The target is the YerC/YecD family TrpR-related protein from Pseudomonadota, and the binder is a nanobody; both chains are numbered sequentially from the first residue shown.

Target sequence: MLADDLAEAIALLRNAGDARALLADLCTPAEVHSLAERWQVAKLLDAGAMTYREIHDATGVSTTTIVRVARFLRQENNGGYRMLLDRVGGKL

Starting nanobody, the first baseline: QVQLQESGGGLVQPGGSLRLSCAASGSTYRILVMGWYRQPPGKQREWVATIFYSGTTYYADSVKGRFAISRDNAKNTVYLQMNDLKPEDTAVYYCNANVRGRNSWGQGTQVTVSS

In silico complex, binder last:
């Protein structure tokens, strides 16, 4: 599967510099921006203190995208957001 | 079980400045997102500003250019520098932190802007 082959390649990244370089080559600037926005929204949704409207006003991200991120964070079984949120917010 | 303590509120004339502080204690985890909210008299609580552990910030349109949020990660403390204050900024200001899905709120600090 093409997606599995890409996932194996991503698993070889060593640091943020490698990730930035890969994203710059793989994605248009708009695609990188969209991915970055979804990540910010995931953090804000997990924090749970802002309404969807407030998240929209803060980030400019559409309500449709915010709802989709919320579904993938809270309902879908992929676990990608939860795994990474837990790593970034790890123990002190 | 995160405890939040706000300080720095008070009475100030229009055009003045105040700096709010909020110290968080009791967390065994990094606090990814901290923020300031306010409740004006007779109105619902509204979002003011947010800061991520990384330093990324967001502001409500009504305060952009006048307020600056910052944090000291070593002290788990968030600050709100409020400049060019206006009567409509009068509110109880609340600090918020979320740790692993649990929201914590401070008890609030009163800011009154009046001539």
């Amino acid at each position: 599967m093409l997606a599995d082959d890409l996932a194996e390649a991503i698993a070889l990244l060593r640091n943020a510099g490698d990730a930035r370089a890969l994203l710059a080559d793989l994605c248009t600037p708009a695609e990188v921006h969209s991915l970055a926005e979804r990540w910010q929204v995931a953090k804000l949704l997990d924090a749970g203190a802002m309404t969807y409207r407030e998240i929209h006003d803060a980030t400019g991200v559409s309500t449709t995208t915010i709802v989709r991120v919320a579904r993938f964070l809270r309902q879908e079984n992929n676990g990608g957001y939860r795994m990474l949120l837990d790593r970034v917010g790890g123990k002190l | 079980q995160v405890q939040l303590q706000e300080s720095g509120g008070g009475l100030v004339q229009p055009g003045g400045s105040l700096r709010l502080s909020c110290a968080a204690s009791g967390s065994t985890y990094r606090i990814l997102v901290m923020g300031w909210y306010r409740q004006p008299p007779g109105k619902q609580r509204e979002w003011v500003a947010t800061i991520f552990y990384s330093g990324t910030t967001y502001y409500a349109d009504s305060v952009k250019g006048r307020f600056a949020i910052s944090r000291d990660n070593a002290k788990n403390t968030v600050y709100l520098q409020m400049n060019d204050l206006k009567p409509e900024d009068t509110a109880v200001y609340y600090c918020n932190a979320n740790v692993r899905g649990r929201n914590s709120w401070g008890q609030g600090t009163q800011v009154t802007v009046s001539s």

Every structure and binding effect described here is calculated, and none has been measured at the bench.

Looking first at R to F at position 30 of the binder, the predicted call is weaker binding than the baseline. R30 sits in the first binding loop (CDR1), where its side chain lies against G89 and L92 of the target and its backbone hydrogen-bonds to the backbone of G90. With F30 the model does not settle on a placement it can trust, so no replacement contacts can be described. A plausible reason is that a stiff aromatic ring cannot follow this surface as a long, flexible arginine does. R30 stays.

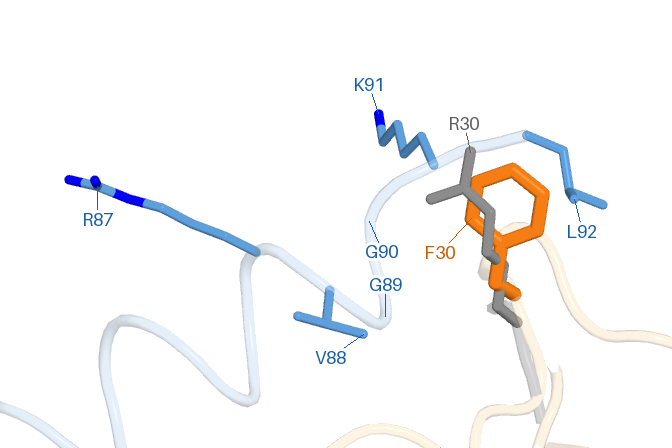
Close-up of R30F, with the old side chain in gray, the new one in orange and the target's R87, V88, G89, G90, K91 and L92 in blue. These views use one predicted model apiece and draw its polar contacts as dashes; a bond that most other predictions lack is treated as absent in the text.

The next step is F to H at position 52, and according to the prediction it makes the binder far worse at holding the target. F52, in the second loop (CDR2), rests on Q40, K43 and L44, all on a helix of the target. The model gives no reliable position for H52. Histidine keeps an aromatic ring but a smaller and more polar one, which probably suits the greasy contact with L44 less well. The baseline keeps F52.

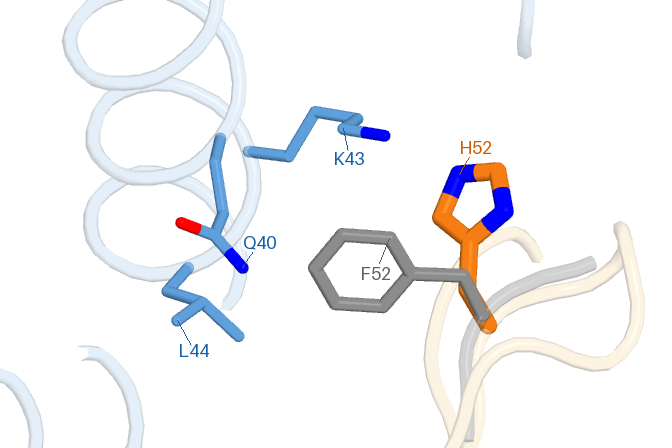
Close-up of F52H beside the target's Q40, K43 and L44.

The third step is G to L at position 101, classified by the prediction as roughly neutral for affinity. G101 belongs to the third loop (CDR3) and only grazes D46 of the target. L101 grazes D46 and also R82, without a firm contact to either. The likely reason for so little change is that a nonpolar side chain has little to gain beside two charged residues. The replacement is not carried forward.

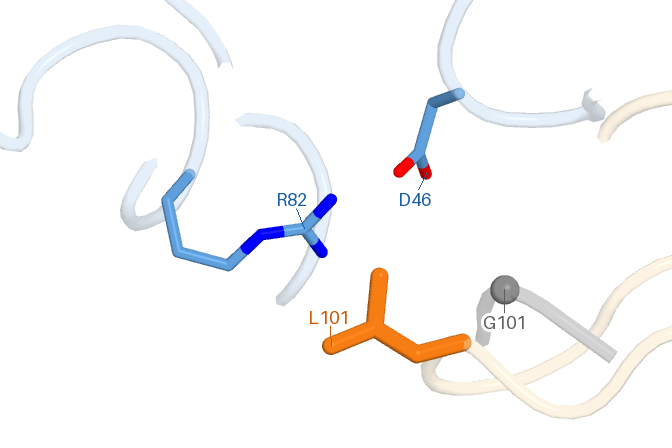
Close-up of G101L beside the target's D46 and R82.

Two replacements come together in the following step, V to L at position 33 and F to S at position 52. The double variant's engagement with the target likely fades, by a clear margin. In the baseline V33 (CDR1) sits against A47 of the target, while F52 covers Q40, K43 and L44. Neither L33 nor S52 is placed with confidence. Serine is small and polar, so it probably cannot fill the space of the phenylalanine ring, but the pair does not show how much of the loss belongs to either replacement. Both original residues remain.

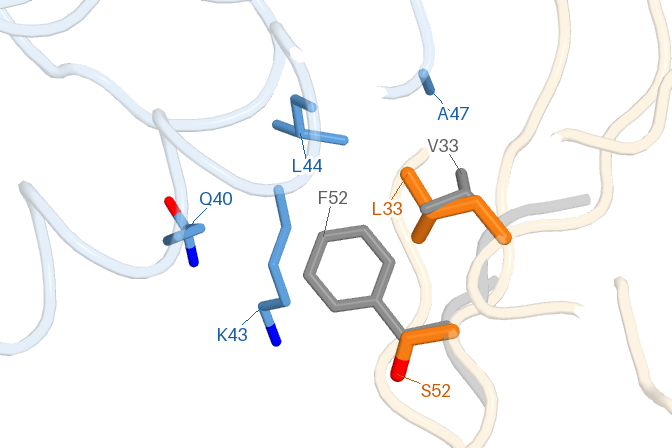
Close-up of V33L and F52S beside the target's Q40, K43, L44 and A47.

Position 101 returns, now with G to D, and the predicted call is binding about equal to the baseline. The new side chain places a negative charge close to the target's D46, also negative, where glycine had only skimmed past. Repulsion would be expected to cost something, yet the ranking hardly moves, and the contacts do not explain why. One possibility is that surrounding water screens the two charges. G101 is kept.

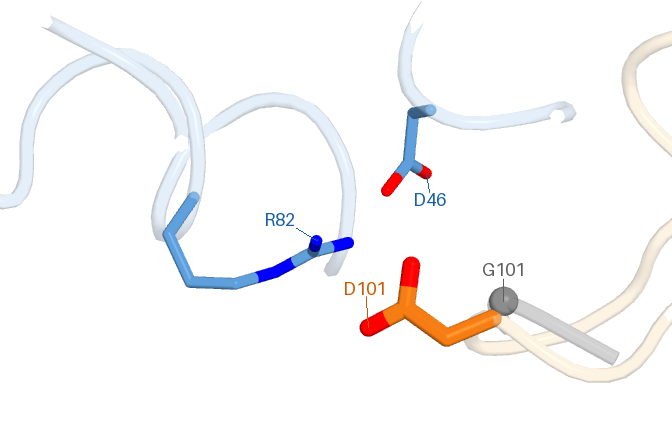
Close-up of G101D beside the target's D46 and R82.

The next step pairs Y to F at position 29 with N to Y at position 98. According to the prediction, the two together leave the binder far worse at holding the target. Y29 (CDR1) lies against G90 and K91 in a loop of the target; N98 (CDR3) touches A47, and its side chain hydrogen-bonds to that residue's backbone. Neither new side chain has a dependable position. Y29F removes only a hydroxyl, whereas N98Y adds a large ring in place of a compact side chain, so crowding at 98 is a reasonable suspicion. The pair cannot confirm it, and the baseline is unchanged.

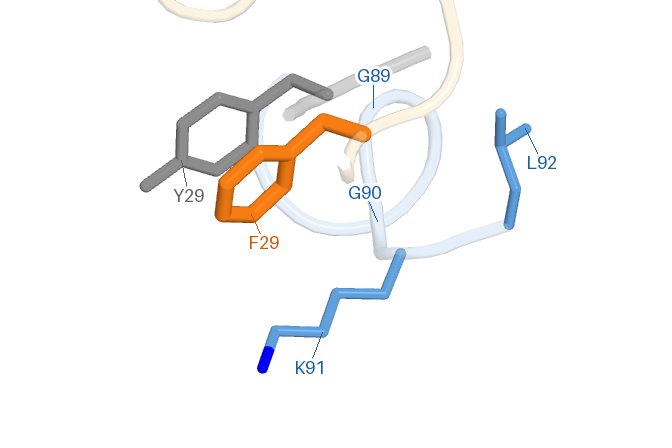
Close-up of Y29F beside the target's G89, G90, K91 and L92.

T to M at position 50 is classified as affinity-reducing by the prediction, a plain loss. T50 is in CDR2 and makes only slight contact with the target's L44 and M50. The model cannot place M50 of the binder with confidence. Although methionine is nonpolar, like both of those neighbors, it is much longer than threonine, and there may be too little room for the extra length. The binder keeps T50.

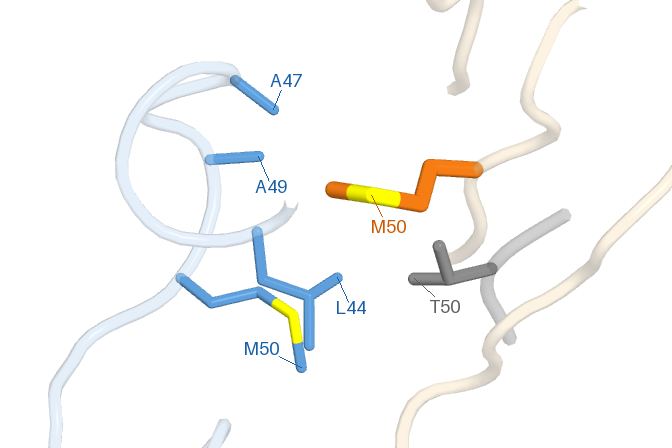
Close-up of T50M beside the target's L44, A47, A49 and M50.

Another double step joins Y to Q at position 58 with N to E at position 98. This variant's engagement with the target likely fades badly. Y58 (CDR2) rests on A58 and T59 of a target helix, and N98 holds A47 through contact and a side-chain hydrogen bond to its backbone. Both new side chains lack a trustworthy placement. Q58 gives up an aromatic surface for a polar chain, and E98 brings a negative charge to a part of the interface that includes the target's D46; either could contribute, and the step does not separate them. Neither is carried forward.

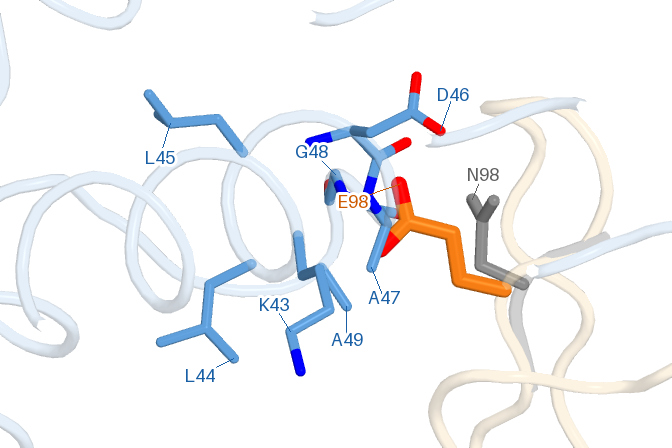
Close-up of N98E, laid onto the pose of the earlier design, beside the target's K43, L44, L45, D46, A47, G48 and A49.

The next step combines G to L at position 55 with V to S at position 99, and the predicted call is stronger binding than the baseline. G55 is in CDR2 and V99 in CDR3, and neither has a lasting contact with the target before or after the change. The contacts therefore do not explain the gain. An indirect effect on the shape of the loops is possible, but nothing shows which replacement matters, or whether both do. L55 and S99 are carried forward together as part of the new baseline.

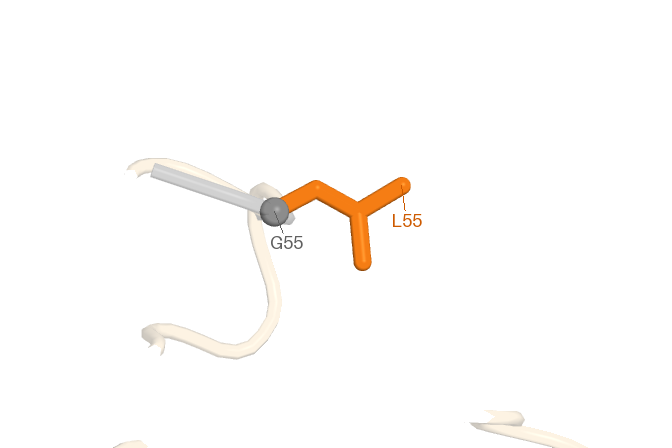
Close-up of G55L, with no target residue near enough to be drawn.

On this new baseline, Y to E at position 29 is joined by R to S at position 30. According to the prediction, the pair makes the binder far worse at holding the target. Y29 still covers G90 and K91. R30 now touches V88 and G89, its side chain hydrogen-bonds to the backbone of V88, and its own backbone still bonds to that of G90. Neither E29 nor S30 is confidently placed. Serine is too short to replace arginine's reach, which may account for part of the loss, though the share due to E29 is unknown. Y29 and R30 stay.

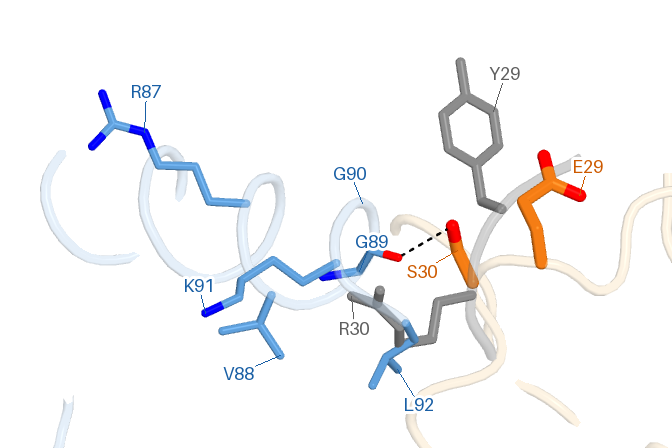
Close-up of Y29E and R30S beside the target's R87, V88, G89, G90, K91 and L92.

F to Y at position 52 is classified by the prediction as strongly affinity-reducing. The ring of F52 rests on the target's Q40, K43 and L44, and tyrosine differs only by an added hydroxyl. Even so, the model finds no dependable position for Y52. The added polar group probably fits poorly where the phenylalanine ring sits, which agrees with the poor showing of histidine here. F52 remains in the baseline.

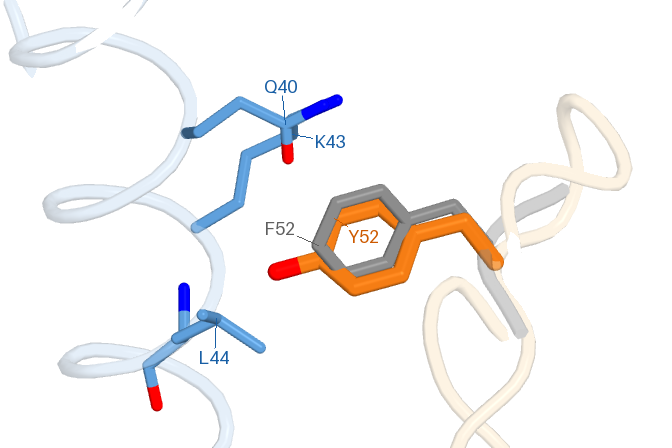
Close-up of F52Y beside the target's Q40, K43 and L44.

The step after that is N to D at position 96, and the variant's engagement with the target likely fades, plainly though not drastically. N96 is in CDR3 and has a light contact with A49, in a loop of the target. D96 has the same light contact, so the contacts do not account for the loss. The replacement does turn a neutral side chain into a negatively charged one of nearly equal size, which makes charge the natural suspect. N96 is retained.

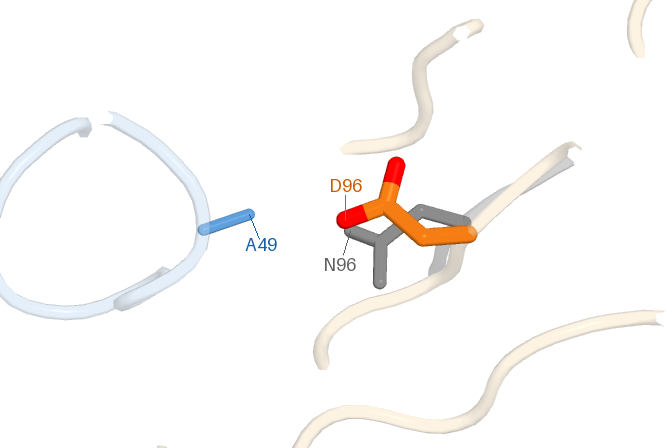
Close-up of N96D beside the target's A49.

Next come R to F at position 30 and F to L at position 52 in one variant, for which the predicted call is much weaker binding. R30 brings its contacts with V88 and G89 and its hydrogen bonds to the backbones of V88 and G90; F52 brings its cover over Q40, K43 and L44. Neither F30 nor L52 is placed reliably. F30 cannot make the side-chain hydrogen bond that arginine makes, and L52 has no ring to spread over the helix, so both may contribute. The baseline keeps both originals.

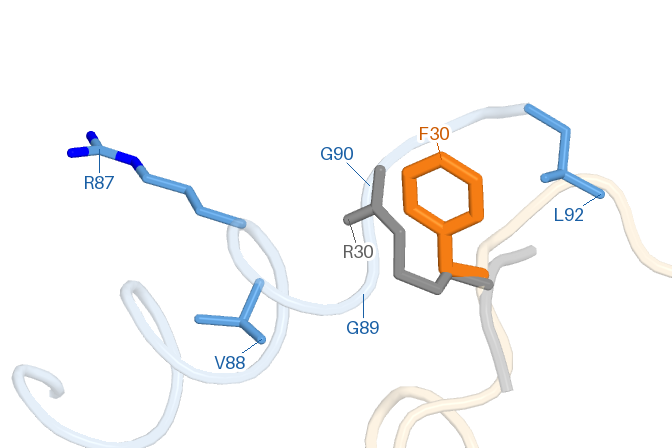
Close-up of R30F beside the target's R87, V88, G89, G90 and L92.

Position 58 is revisited with Y to L, and according to the prediction this makes the binder better at holding the target. Y58 touches Q40, A58 and T59 in the current baseline. L58 instead rests on L44 and A58, both nonpolar, and elsewhere V33 gains contact with K43 and Y37 with the target's M50. A compact, greasy side chain probably suits this patch better than a bulky ring carrying a hydroxyl. L58 is carried forward, and the baseline now holds L55, L58 and S99.

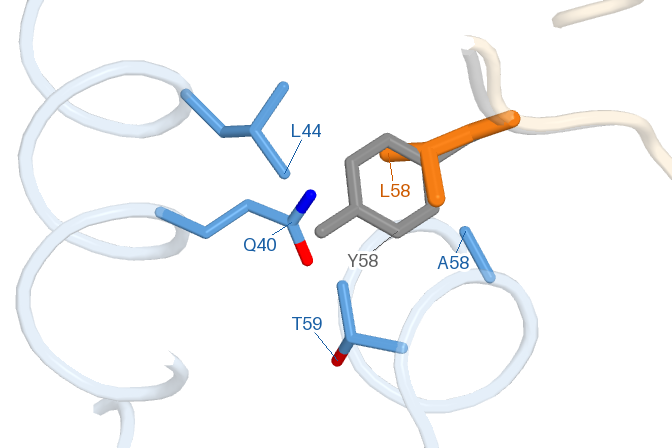
Close-up of Y58L beside the target's Q40, L44, A58 and T59.

V to T at position 33 is classified by the prediction as affinity-reducing, again a plain loss. V33 lies against K43 and A47 of the target, and T33 keeps only A47. The two side chains are almost the same size, so the likely cause is polarity: threonine puts a hydroxyl where valine offers a purely nonpolar surface. V33 stays.

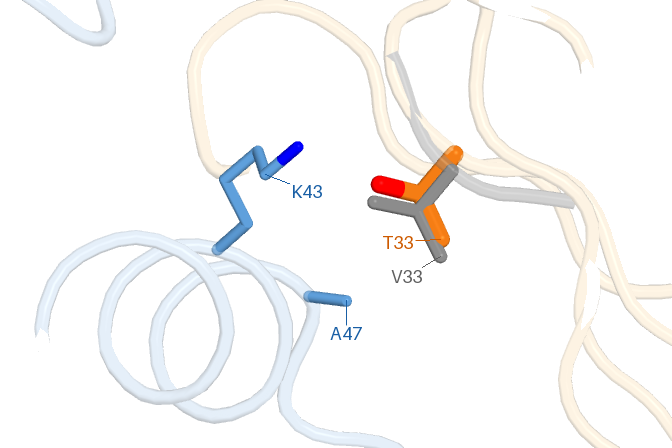
Close-up of V33T beside the target's K43 and A47.

The next step tests F to L at position 52 by itself, and the variant's engagement with the target likely fades, clearly but not severely. F52 covers Q40, K43 and L44; L52 loses Q40 and keeps only light contact with the other two. The contacts of V33 with K43 and of Y37 with the target's M50 disappear as well. Leucine is nonpolar but smaller than phenylalanine, so it probably covers too little of the helix. F52 is kept.

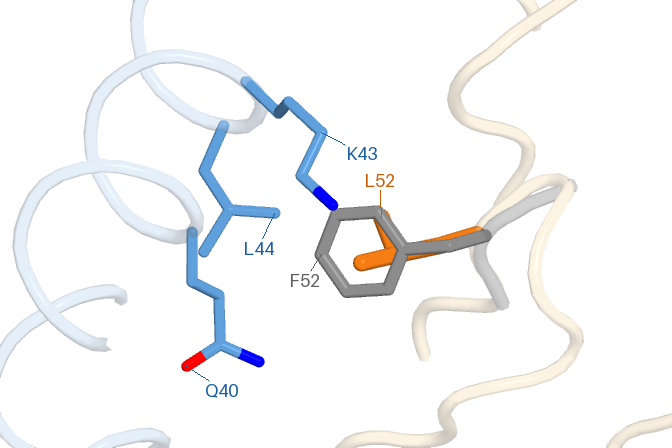
Close-up of F52L beside the target's Q40, K43 and L44.

For N to G at position 98, the predicted call is stronger binding than the baseline. The side chain of N98 touches A47 and hydrogen-bonds to its backbone; G98 gives up that bond and merely skims A47. In exchange, N96 now rests firmly on A49, and the backbone of G101 hydrogen-bonds to D46. Having no side chain, glycine probably lets this loop settle closer to the target, so that its neighbors make up for the lost bond. G98 joins L55, L58 and S99 in the baseline.

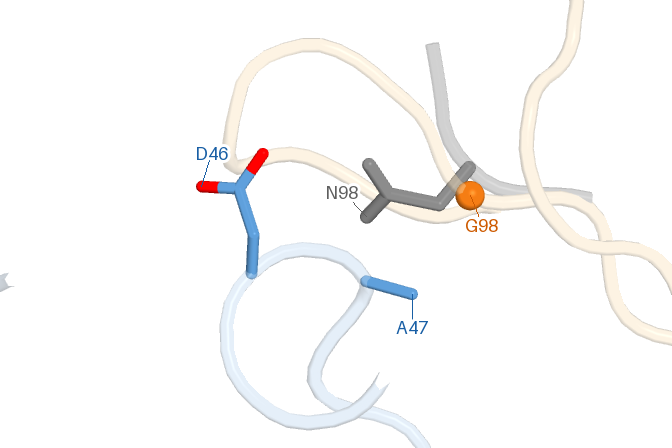
Close-up of N98G beside the target's D46 and A47.

L to F at position 32 follows, and according to the prediction it makes the binder far worse at holding the target. L32 (CDR1) sits against V88 and G89. F32 keeps V88, loses G89 and reaches K43 and L85, so it is not short of contacts of its own. Meanwhile V33 loses K43, and R100 loses its side-chain hydrogen bond to the backbone of D86. The larger ring probably takes space that its neighbors need. L32 is retained.

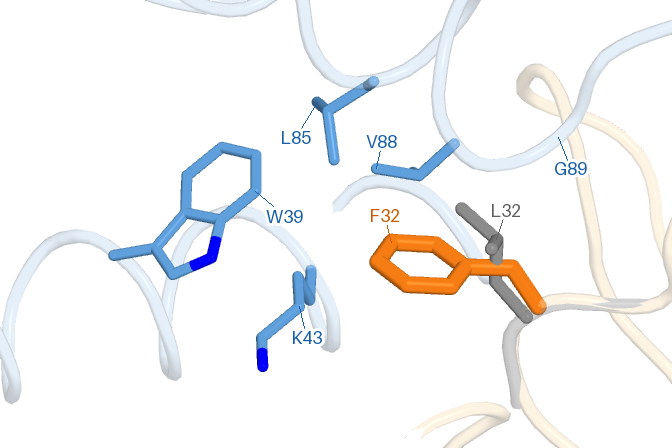
Close-up of L32F beside the target's W39, K43, L85, V88 and G89.

The best design overall is therefore the baseline with G55L, Y58L, N98G and V99S, predicted to bind far better than the starting nanobody: QVQLQESGGGLVQPGGSLRLSCAASGSTYRILVMGWYRQPPGKQREWVATIFYSLTTLYADSVKGRFAISRDNAKNTVYLQMNDLKPEDTAVYYCNAGSRGRNSWGQGTQVTVSS

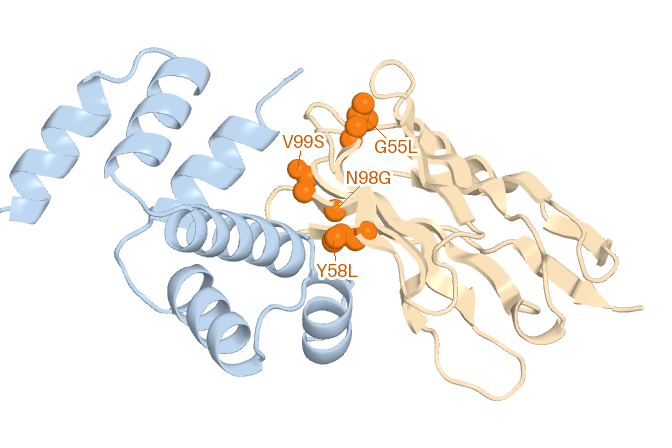
The whole final complex, with the target in pale blue, the binder in pale orange and the side chains that differ from the start as orange spheres.

The predictions favor a binder that meets the target's helix around Q40, K43 and L44 with a full, nonpolar aromatic ring. At position 52 phenylalanine outranks histidine, tyrosine and leucine, each tested alone on the baseline of its time, and serine also does poorly, though only alongside V33L. Beside it, position 58 favors leucine over tyrosine against L44 and A58; glutamine fares badly there, but only together with N98E.

In the first loop, the predictions favor modest nonpolar side chains at 32 and 33. Leucine at 32 suits V88 and G89, while phenylalanine appears to disturb its neighbors; valine at 33 suits K43 and A47 better than threonine does. Position 30 favors arginine, whose side chain and backbone both engage the stretch from V88 to L92. Phenylalanine is worse there alone, and serine is tested only with Y29E. Tyrosine at 29 is best kept for now, since its replacements appear only in pairs.

The third loop favors little bulk near A47. Glycine at 98 outranks asparagine, and the larger tyrosine and the charged glutamate both sit in variants that fall sharply, each with a second replacement. Asparagine at 96 is favored over aspartate. Leucine and aspartate at 101 change little on the starting design, but neither is tested after the backbone of G101 bonds to D46.

The things to avoid are polar groups at 52 and 33, a larger ring at 32 and a longer side chain at 50. The gain from G55L with V99S is best treated as belonging to the pair, with its cause still open.